Mutating a minibinder against pancreas/duodenum homeobox protein 1

The target was pancreas/duodenum homeobox protein 1.

Target sequence: MTSTNDPLASLFSSQTCATLLPPSRADELFEAMFGDAEDGAYDLAIEYIDTHGSTLRFDILLTERPGHCLACNLTYGLPQVFSRHPVLDIAGLVDKIDAILGQRGTVGGWLLGSTSQRSRSLHVIPLTIDYQPTAAL

Starting binder: SREREYNFIMELALFMGVLYKEDEEKAKAIQEAFKNSMESFRSGEFDEEAALKDFAEKLGISIERLKEYMKEALEELNQ

Folding the sequences together gives this model.
Amino acid sequence: MTSTNDPLASLFSSQTCATLLPPSRADELFEAMFGDAEDGAYDLAIEYIDTHGSTLRFDILLTERPGHCLACNLTYGLPQVFSRHPVLDIAGLVDKIDAILGQRGTVGGWLLGSTSQRSRSLHVIPLTIDYQPTAAL
Amino acid sequence: SREREYNFIMELALFMGVLYKEDEEKAKAIQEAFKNSMESFRSGEFDEEAALKDFAEKLGISIERLKEYMKEALEELNQ
């Protein structure tokens, strides 16, 4: 949940986040891995959390699909895989975030953190991005 | 070990991604083998050598060439 006092919260709305990580990206990942997007065990989404100091924080959400087992899909190892996976292209996602920020600031390095289990059906991989706001913001 | 098998599966996932982007026909040739590897790992019956043999057969190359190919593909990601 983003704070109503966070100036970037309306910028990174749920609609905007859906353009950053659309369902087609997860489907392409599973098509590449399994030859069929329906064989994927989870849906992917991204959510803006907040801006904390010089860091933008997003969560990548892995939501279990009906009839599948999220935990069986090795999610604690996914940060290292997702960070480098050419089909998922997290670097390209960060470039889109930078473009959306526009003149508000610039992004630097980024990192996927450790997977946490928020529930049996929801695992979360944090994405943190170094961010230098323009002084007028 | 279970940890080593897990790491191998993660490397296969990256290899599948590289193949899909660079040579989709090769990726398609081994997608079923990758799914079987995931299932065998989940059931506790994963055999790395059997998986490598299956992948190599489906790609039409030796196991030694496959190991080299996987190493090359993963090195591309490190740039």

All structures and effects on binding described here were computed, not measured.

The first variant put lysine in place of the binder's Gln31, which had hydrogen-bonded to the backbone of target Glu31, Ala32 and Gly35 and rested against target Phe34. The predicted interface was far worse than that of the template (the best design so far, here the starting binder). Lysine made a salt bridge with target Glu31 and touched Gly35, but the backbone bonds disappeared, as did contacts from binder Met16 and Lys35. One charge pair probably could not replace an amide bonded to several backbone groups.

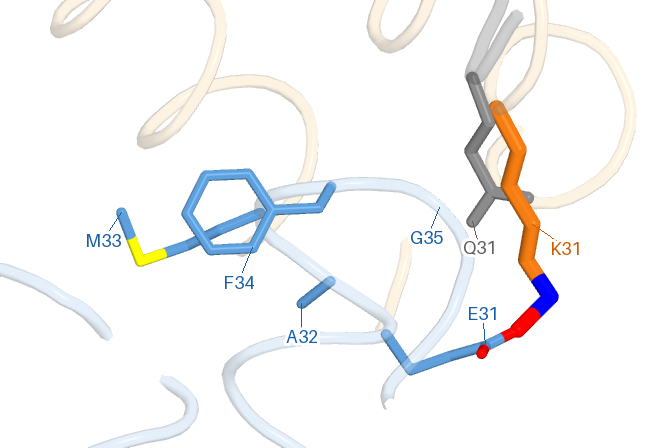
Lysine in place of binder Gln31 near target Glu31 to Gly35, with the old side chain gray, the new one orange and target residues blue. The close-ups each come from a single predicted structure, whose polar contacts are dashed; the text counts only contacts that most of the models share.

Next came leucine in place of Arg42, a residue in the binder's second helix that lay against target Cys72. The binder was predicted to hold on more loosely than the template. Leucine still touched Cys72, while binder Gln31 lost its bond to target Gly35. This site may prefer a polar side chain, though the contacts did not settle that.

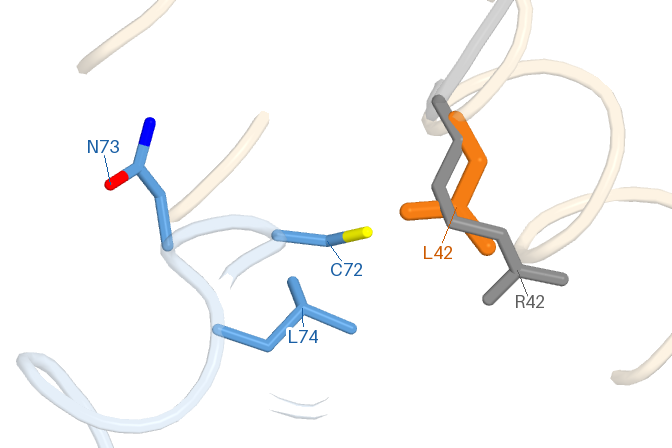
Leucine in place of binder Arg42, with target Cys72, Asn73 and Leu74.

One variant combined phenylalanine in place of Leu14, asparagine in place of Gln31, methionine in place of Phe34 and lysine in place of Leu77. Binder Leu14 had contacted target Val81, Arg84 and His85, and Gln31 the backbone around target Ala32. Binder Phe34 had met target Met33 and Phe34, and Leu77 target Arg84 and Pro86. The modelled hold loosened greatly. The binder took a different pose, with its residues 14, 31 and 34 all against target Leu74 and Lys77 lacking a stable partner. No single mutation could be blamed.

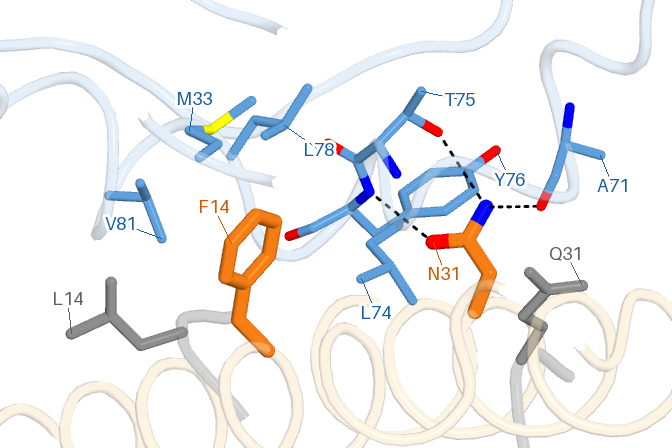
Asparagine in place of binder Gln31 and phenylalanine in place of Leu14, with the old binder laid onto the new pose near target Met33, Leu74, Tyr76 and Val81.

Glutamine was then tried in place of Tyr6, in the binder's first helix. The tyrosine had lain against target Leu74 and Gly77 and hydrogen-bonded to their backbone. Predicted binding got stronger, and this variant became the template. Gln6 only grazed target Leu74, Tyr76 and Gly77, but binder Arg42 gained a hydrogen bond to target Asn73. Removing the ring may have let the binder settle differently, since the local contacts alone did not explain the gain.

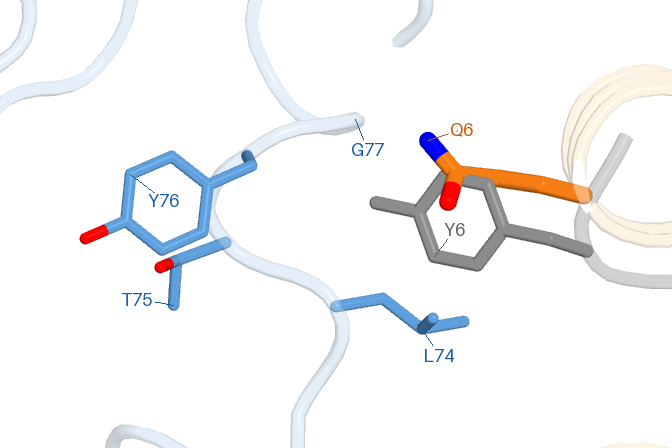
Glutamine in place of binder Tyr6, with target Leu74 to Gly77.

Another variant had methionine in place of the binder's Leu74, in its fourth helix, whose backbone had hydrogen-bonded to target Arg84. The computed interface was about as good as the template's, so the template stayed. Met74 made only a glancing contact with Arg84. The original bond had not used the side chain, which may be why a similar hydrophobic residue was tolerated.

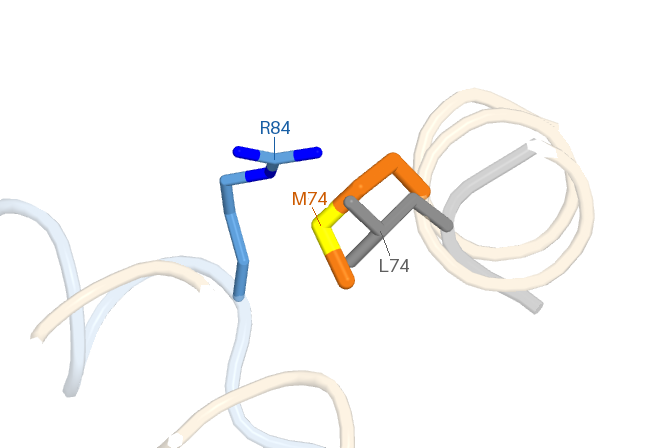
Methionine in place of binder Leu74, with target Arg84.

Nearby, phenylalanine went in place of binder Leu77, which had rested on target Arg84 and Pro86. The binder was expected to hold on far more loosely. The ring kept both partners and binder Val18 reached Pro86, but the backbone hydrogen bond from binder Ala13 to target His85 was lost. The extra bulk plausibly shifted the binder against this target loop.

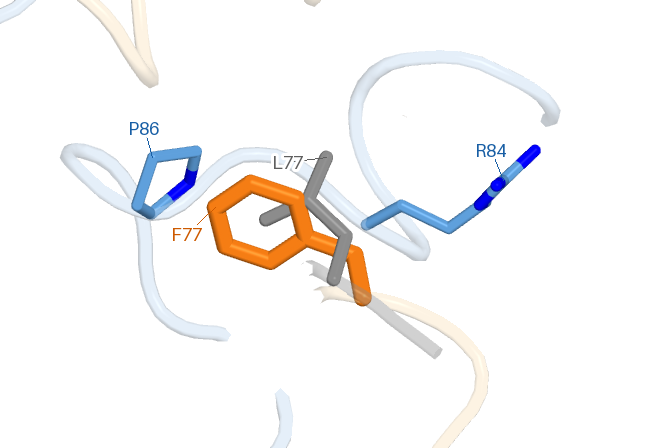
Phenylalanine in place of binder Leu77, with target Arg84 and Pro86.

The next mutation was aspartate in place of binder Tyr20, which had spanned target Glu31, Ala32 and Val87. The predicted hold loosened sharply, and the binder could no longer be placed with confidence. A likely reason was that aspartate removed a broad packing surface while bringing a negative charge close to Glu31.

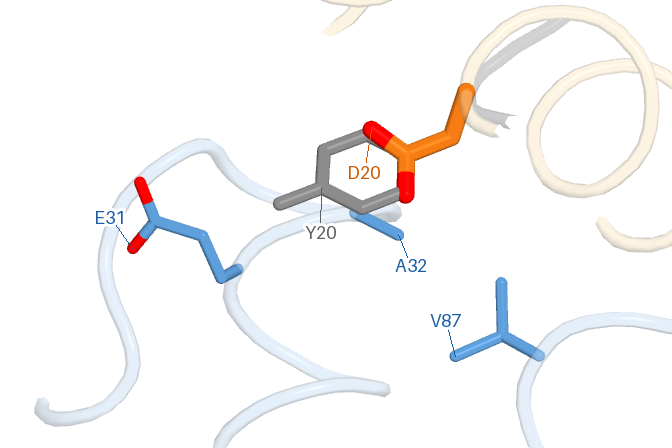
Aspartate in place of binder Tyr20, laid onto the earlier design's pose, with target Glu31, Ala32 and Val87.

Glutamine in place of binder Ala13 followed. The alanine's contribution had been its backbone bond to target His85. Modelled binding got neither stronger nor weaker, and the template was kept. Gln13 preserved the bond and reached target Met33 and Val81. There was evidently room here, but burying a polar amide against hydrophobic residues may have cost as much as the contact gained.

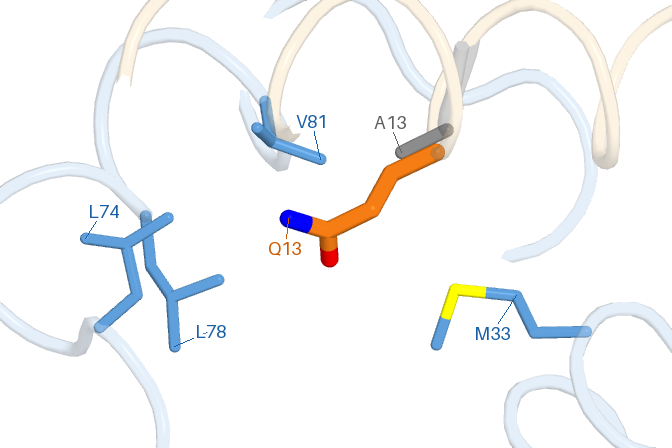
Glutamine in place of binder Ala13, with target Met33, Leu74, Leu78 and Val81.

One position along, methionine went in place of binder Leu14, which had sat against target Val81, Arg84 and His85. The predicted interface was much poorer than the template's. Methionine kept the first two contacts but lost His85, and the bond from binder Ala13 to His85 vanished too. Leucine's branched shape seemed to matter, beyond simply being hydrophobic.

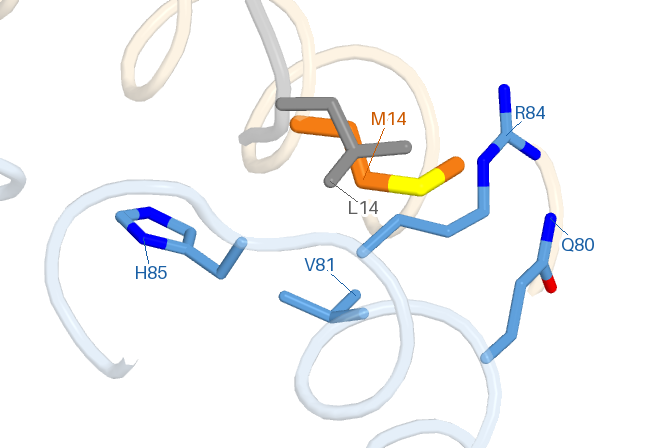
Methionine in place of binder Leu14, with target Gln80, Val81, Arg84 and His85.

Isoleucine was tried in place of binder Ala13, again changing the residue whose backbone bonded to target His85. The binder was predicted to hold on more tightly, and this became the template. Ile13 kept that bond and touched target Met33 and Val81, just as glutamine had. With the same partners in both variants, the difference probably came from offering them a nonpolar side chain.

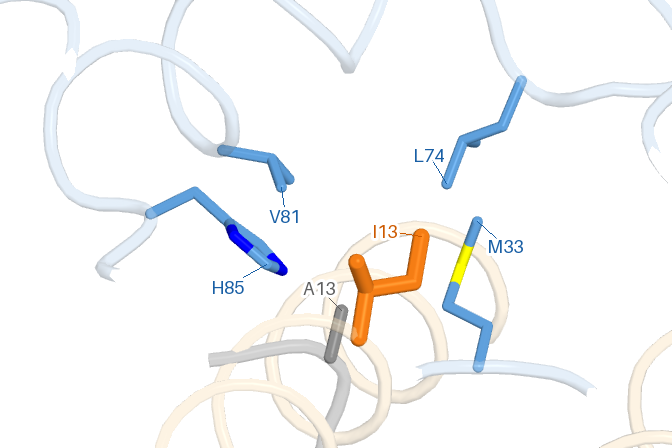
Isoleucine in place of binder Ala13, with target Met33, Leu74, Val81 and His85.

Then came alanine in place of Glu75, a residue in the binder's fourth helix with no lasting target contact. The computed hold was essentially unchanged, and the mutation was not kept. Alanine found no partner either, consistent with a position outside the interface.

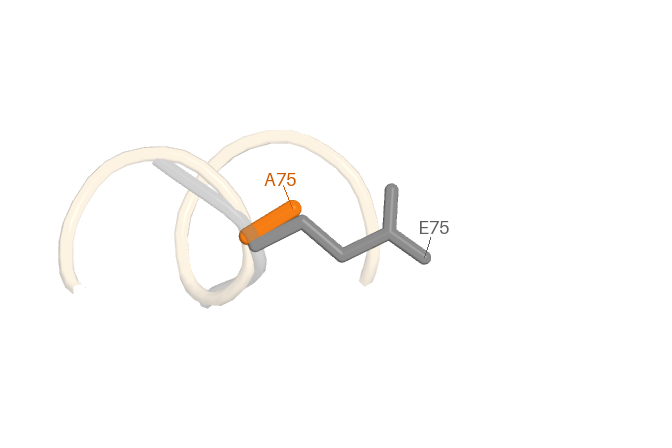
Alanine in place of binder Glu75, with no target residue close enough to draw.

A combined variant had methionine in place of Ile9, asparagine in place of Gln31, glutamine in place of Arg42 and aspartate in place of Asn78. Binder Ile9 had touched target Leu74, and Gln31 had bonded to the backbone of target Glu31 and Ala32. Arg42 and Asn78 had hydrogen-bonded to target Asn73 and Arg84, respectively. Predicted binding got stronger, and all four mutations entered the template.

Met9 stayed on target Leu74, Asn31 bonded to the backbone of target Ala32, Met33 and Gly35, and Gln42 to that of target Cys72. Asp78 formed a salt bridge with Arg84, and binder Tyr20 additionally reached target Glu28. Better matched polar groups could have accounted for the gain, but no mutation was tested alone.

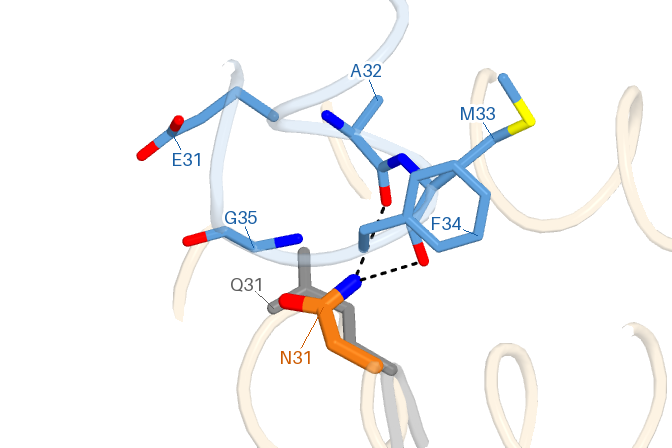
Asparagine in place of binder Gln31, with target Glu31 to Gly35.

The next variant carried tyrosine in place of Gln6, glutamine in place of Asn31, lysine in place of Glu39 and glutamate in place of Gln42. Binder Gln6 had touched target Leu74, Asn31 and Gln42 had made the backbone bonds just described, and Glu39 had no regular partner. The modelled interface was worse than the template's. Tyr6 and Gln31 recovered their original hydrogen bonds, Lys39 stayed unengaged, and binder Met10 picked up target Leu74. However, Glu42 touched Cys72 without bonding to it, and Tyr20 lost Glu28. Glutamate lacks glutamine's side-chain hydrogen bond donor, which may have contributed, though the effects could not be separated.

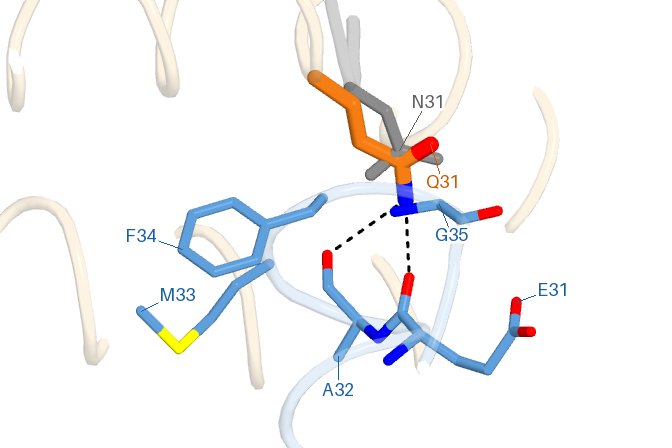
Glutamine in place of binder Asn31, with target Glu31 to Gly35.

Another combination put serine in place of Gln6, arginine in place of Tyr20, leucine in place of Met38 and valine in place of Gln42. Binder Gln6 and, faintly, Met38 had contacted target Leu74. Tyr20 had covered target Glu28, Glu31, Ala32 and Val87, and Gln42 had bonded to Cys72. The binder was predicted to hold on much more loosely. Ser6 lost contact, Arg20 moved toward target Ala32 through Gly35, Leu38 met target Phe34 and Leu74, and Val42 merely touched Cys72. Binder Ile13 lost its bond to His85, and Asn31 its bonds to Ala32 and Met33. Arg20 now bonded to those two backbones and may have displaced Asn31, although the other mutations could also have mattered.

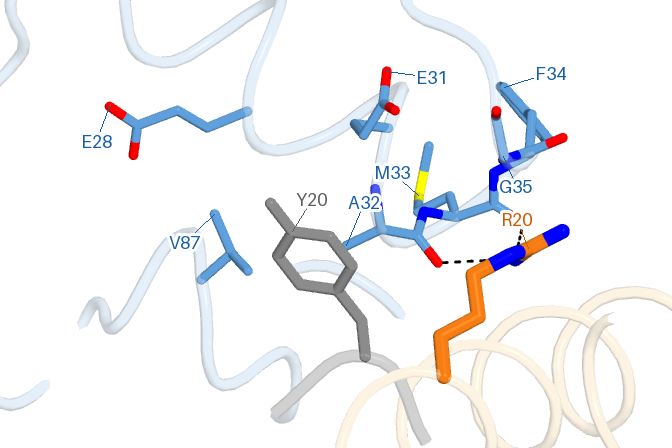
Arginine in place of binder Tyr20, with target Glu28, Glu31 to Gly35, and Val87.

Serine then went in place of binder Ala73, which had no consistent target contact. The expected hold stayed about the same, as did the template. Serine also remained out of contact, and although binder Gln42 no longer packed against target Cys72, that apparently mattered little.

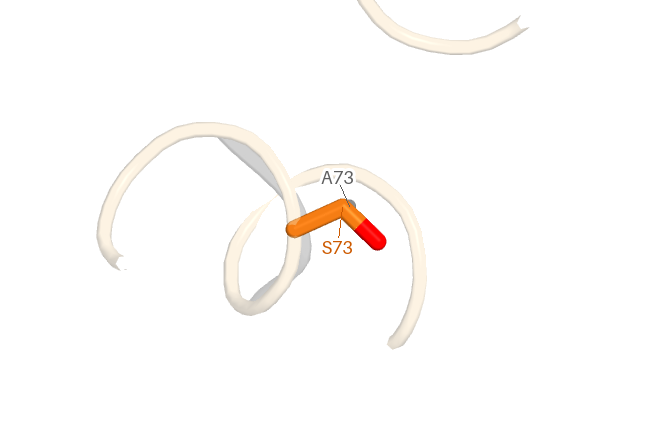
Serine in place of binder Ala73, with no target residue close enough to draw.

Methionine was also tried alone in place of the binder's Phe34, which had nestled against target Met33 and Phe34. Predicted binding was about as strong as before, and the template was retained. Methionine kept both contacts, suggesting that hydrophobic bulk mattered here more than an aromatic ring.

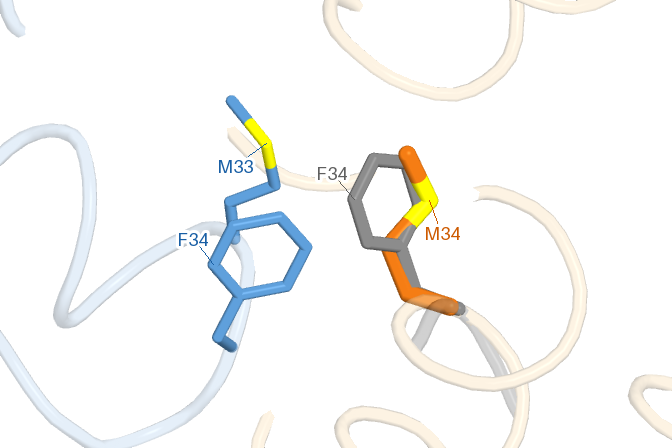
Methionine in place of binder Phe34, with target Met33 and Phe34.

The best design overall carried Gln6, Met9, Ile13, Asn31, Gln42 and Asp78. Its interface was confidently modelled and predicted to be far better than the starting binder's.

Final binder: SREREQNFMMELILFMGVLYKEDEEKAKAINEAFKNSMESFQSGEFDEEAALKDFAEKLGISIERLKEYMKEALEELDQ

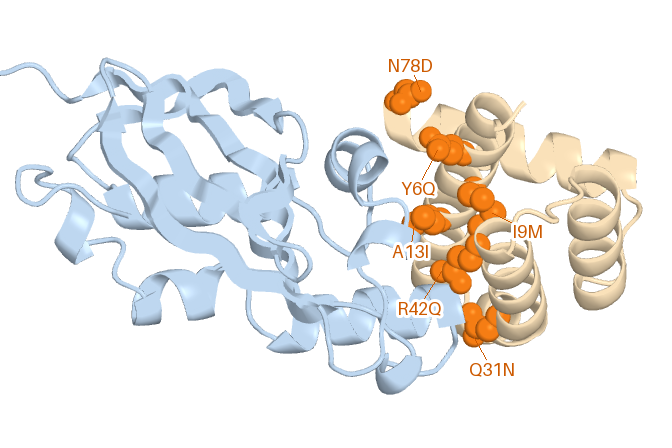
The final complex, with the target pale blue, the binder pale orange and side chains that differ from the start as orange spheres.

For this target, the predictions favored a hydrophobic center on the binder: isoleucine at 13 against target Met33 and Val81, leucine at 14 and 77 by target Arg84 to Pro86, and phenylalanine or methionine at 34. Around it, they favored tyrosine at 20, a neutral amide at 31 facing the target backbone, and glutamine over tyrosine at 6. Met9, Gln42 and Asp78, the last paired with target Arg84, were supported only as a group with Asn31. Binder positions 73 to 75 tolerated the mutations tried.

The predictions argued against a charge at 20, lysine at 31, leucine at 42, methionine at 14 and an aromatic ring at 77. They also favored preserving the backbone bond from binder residue 13 to target His85, whose loss repeatedly accompanied much weaker predicted binding.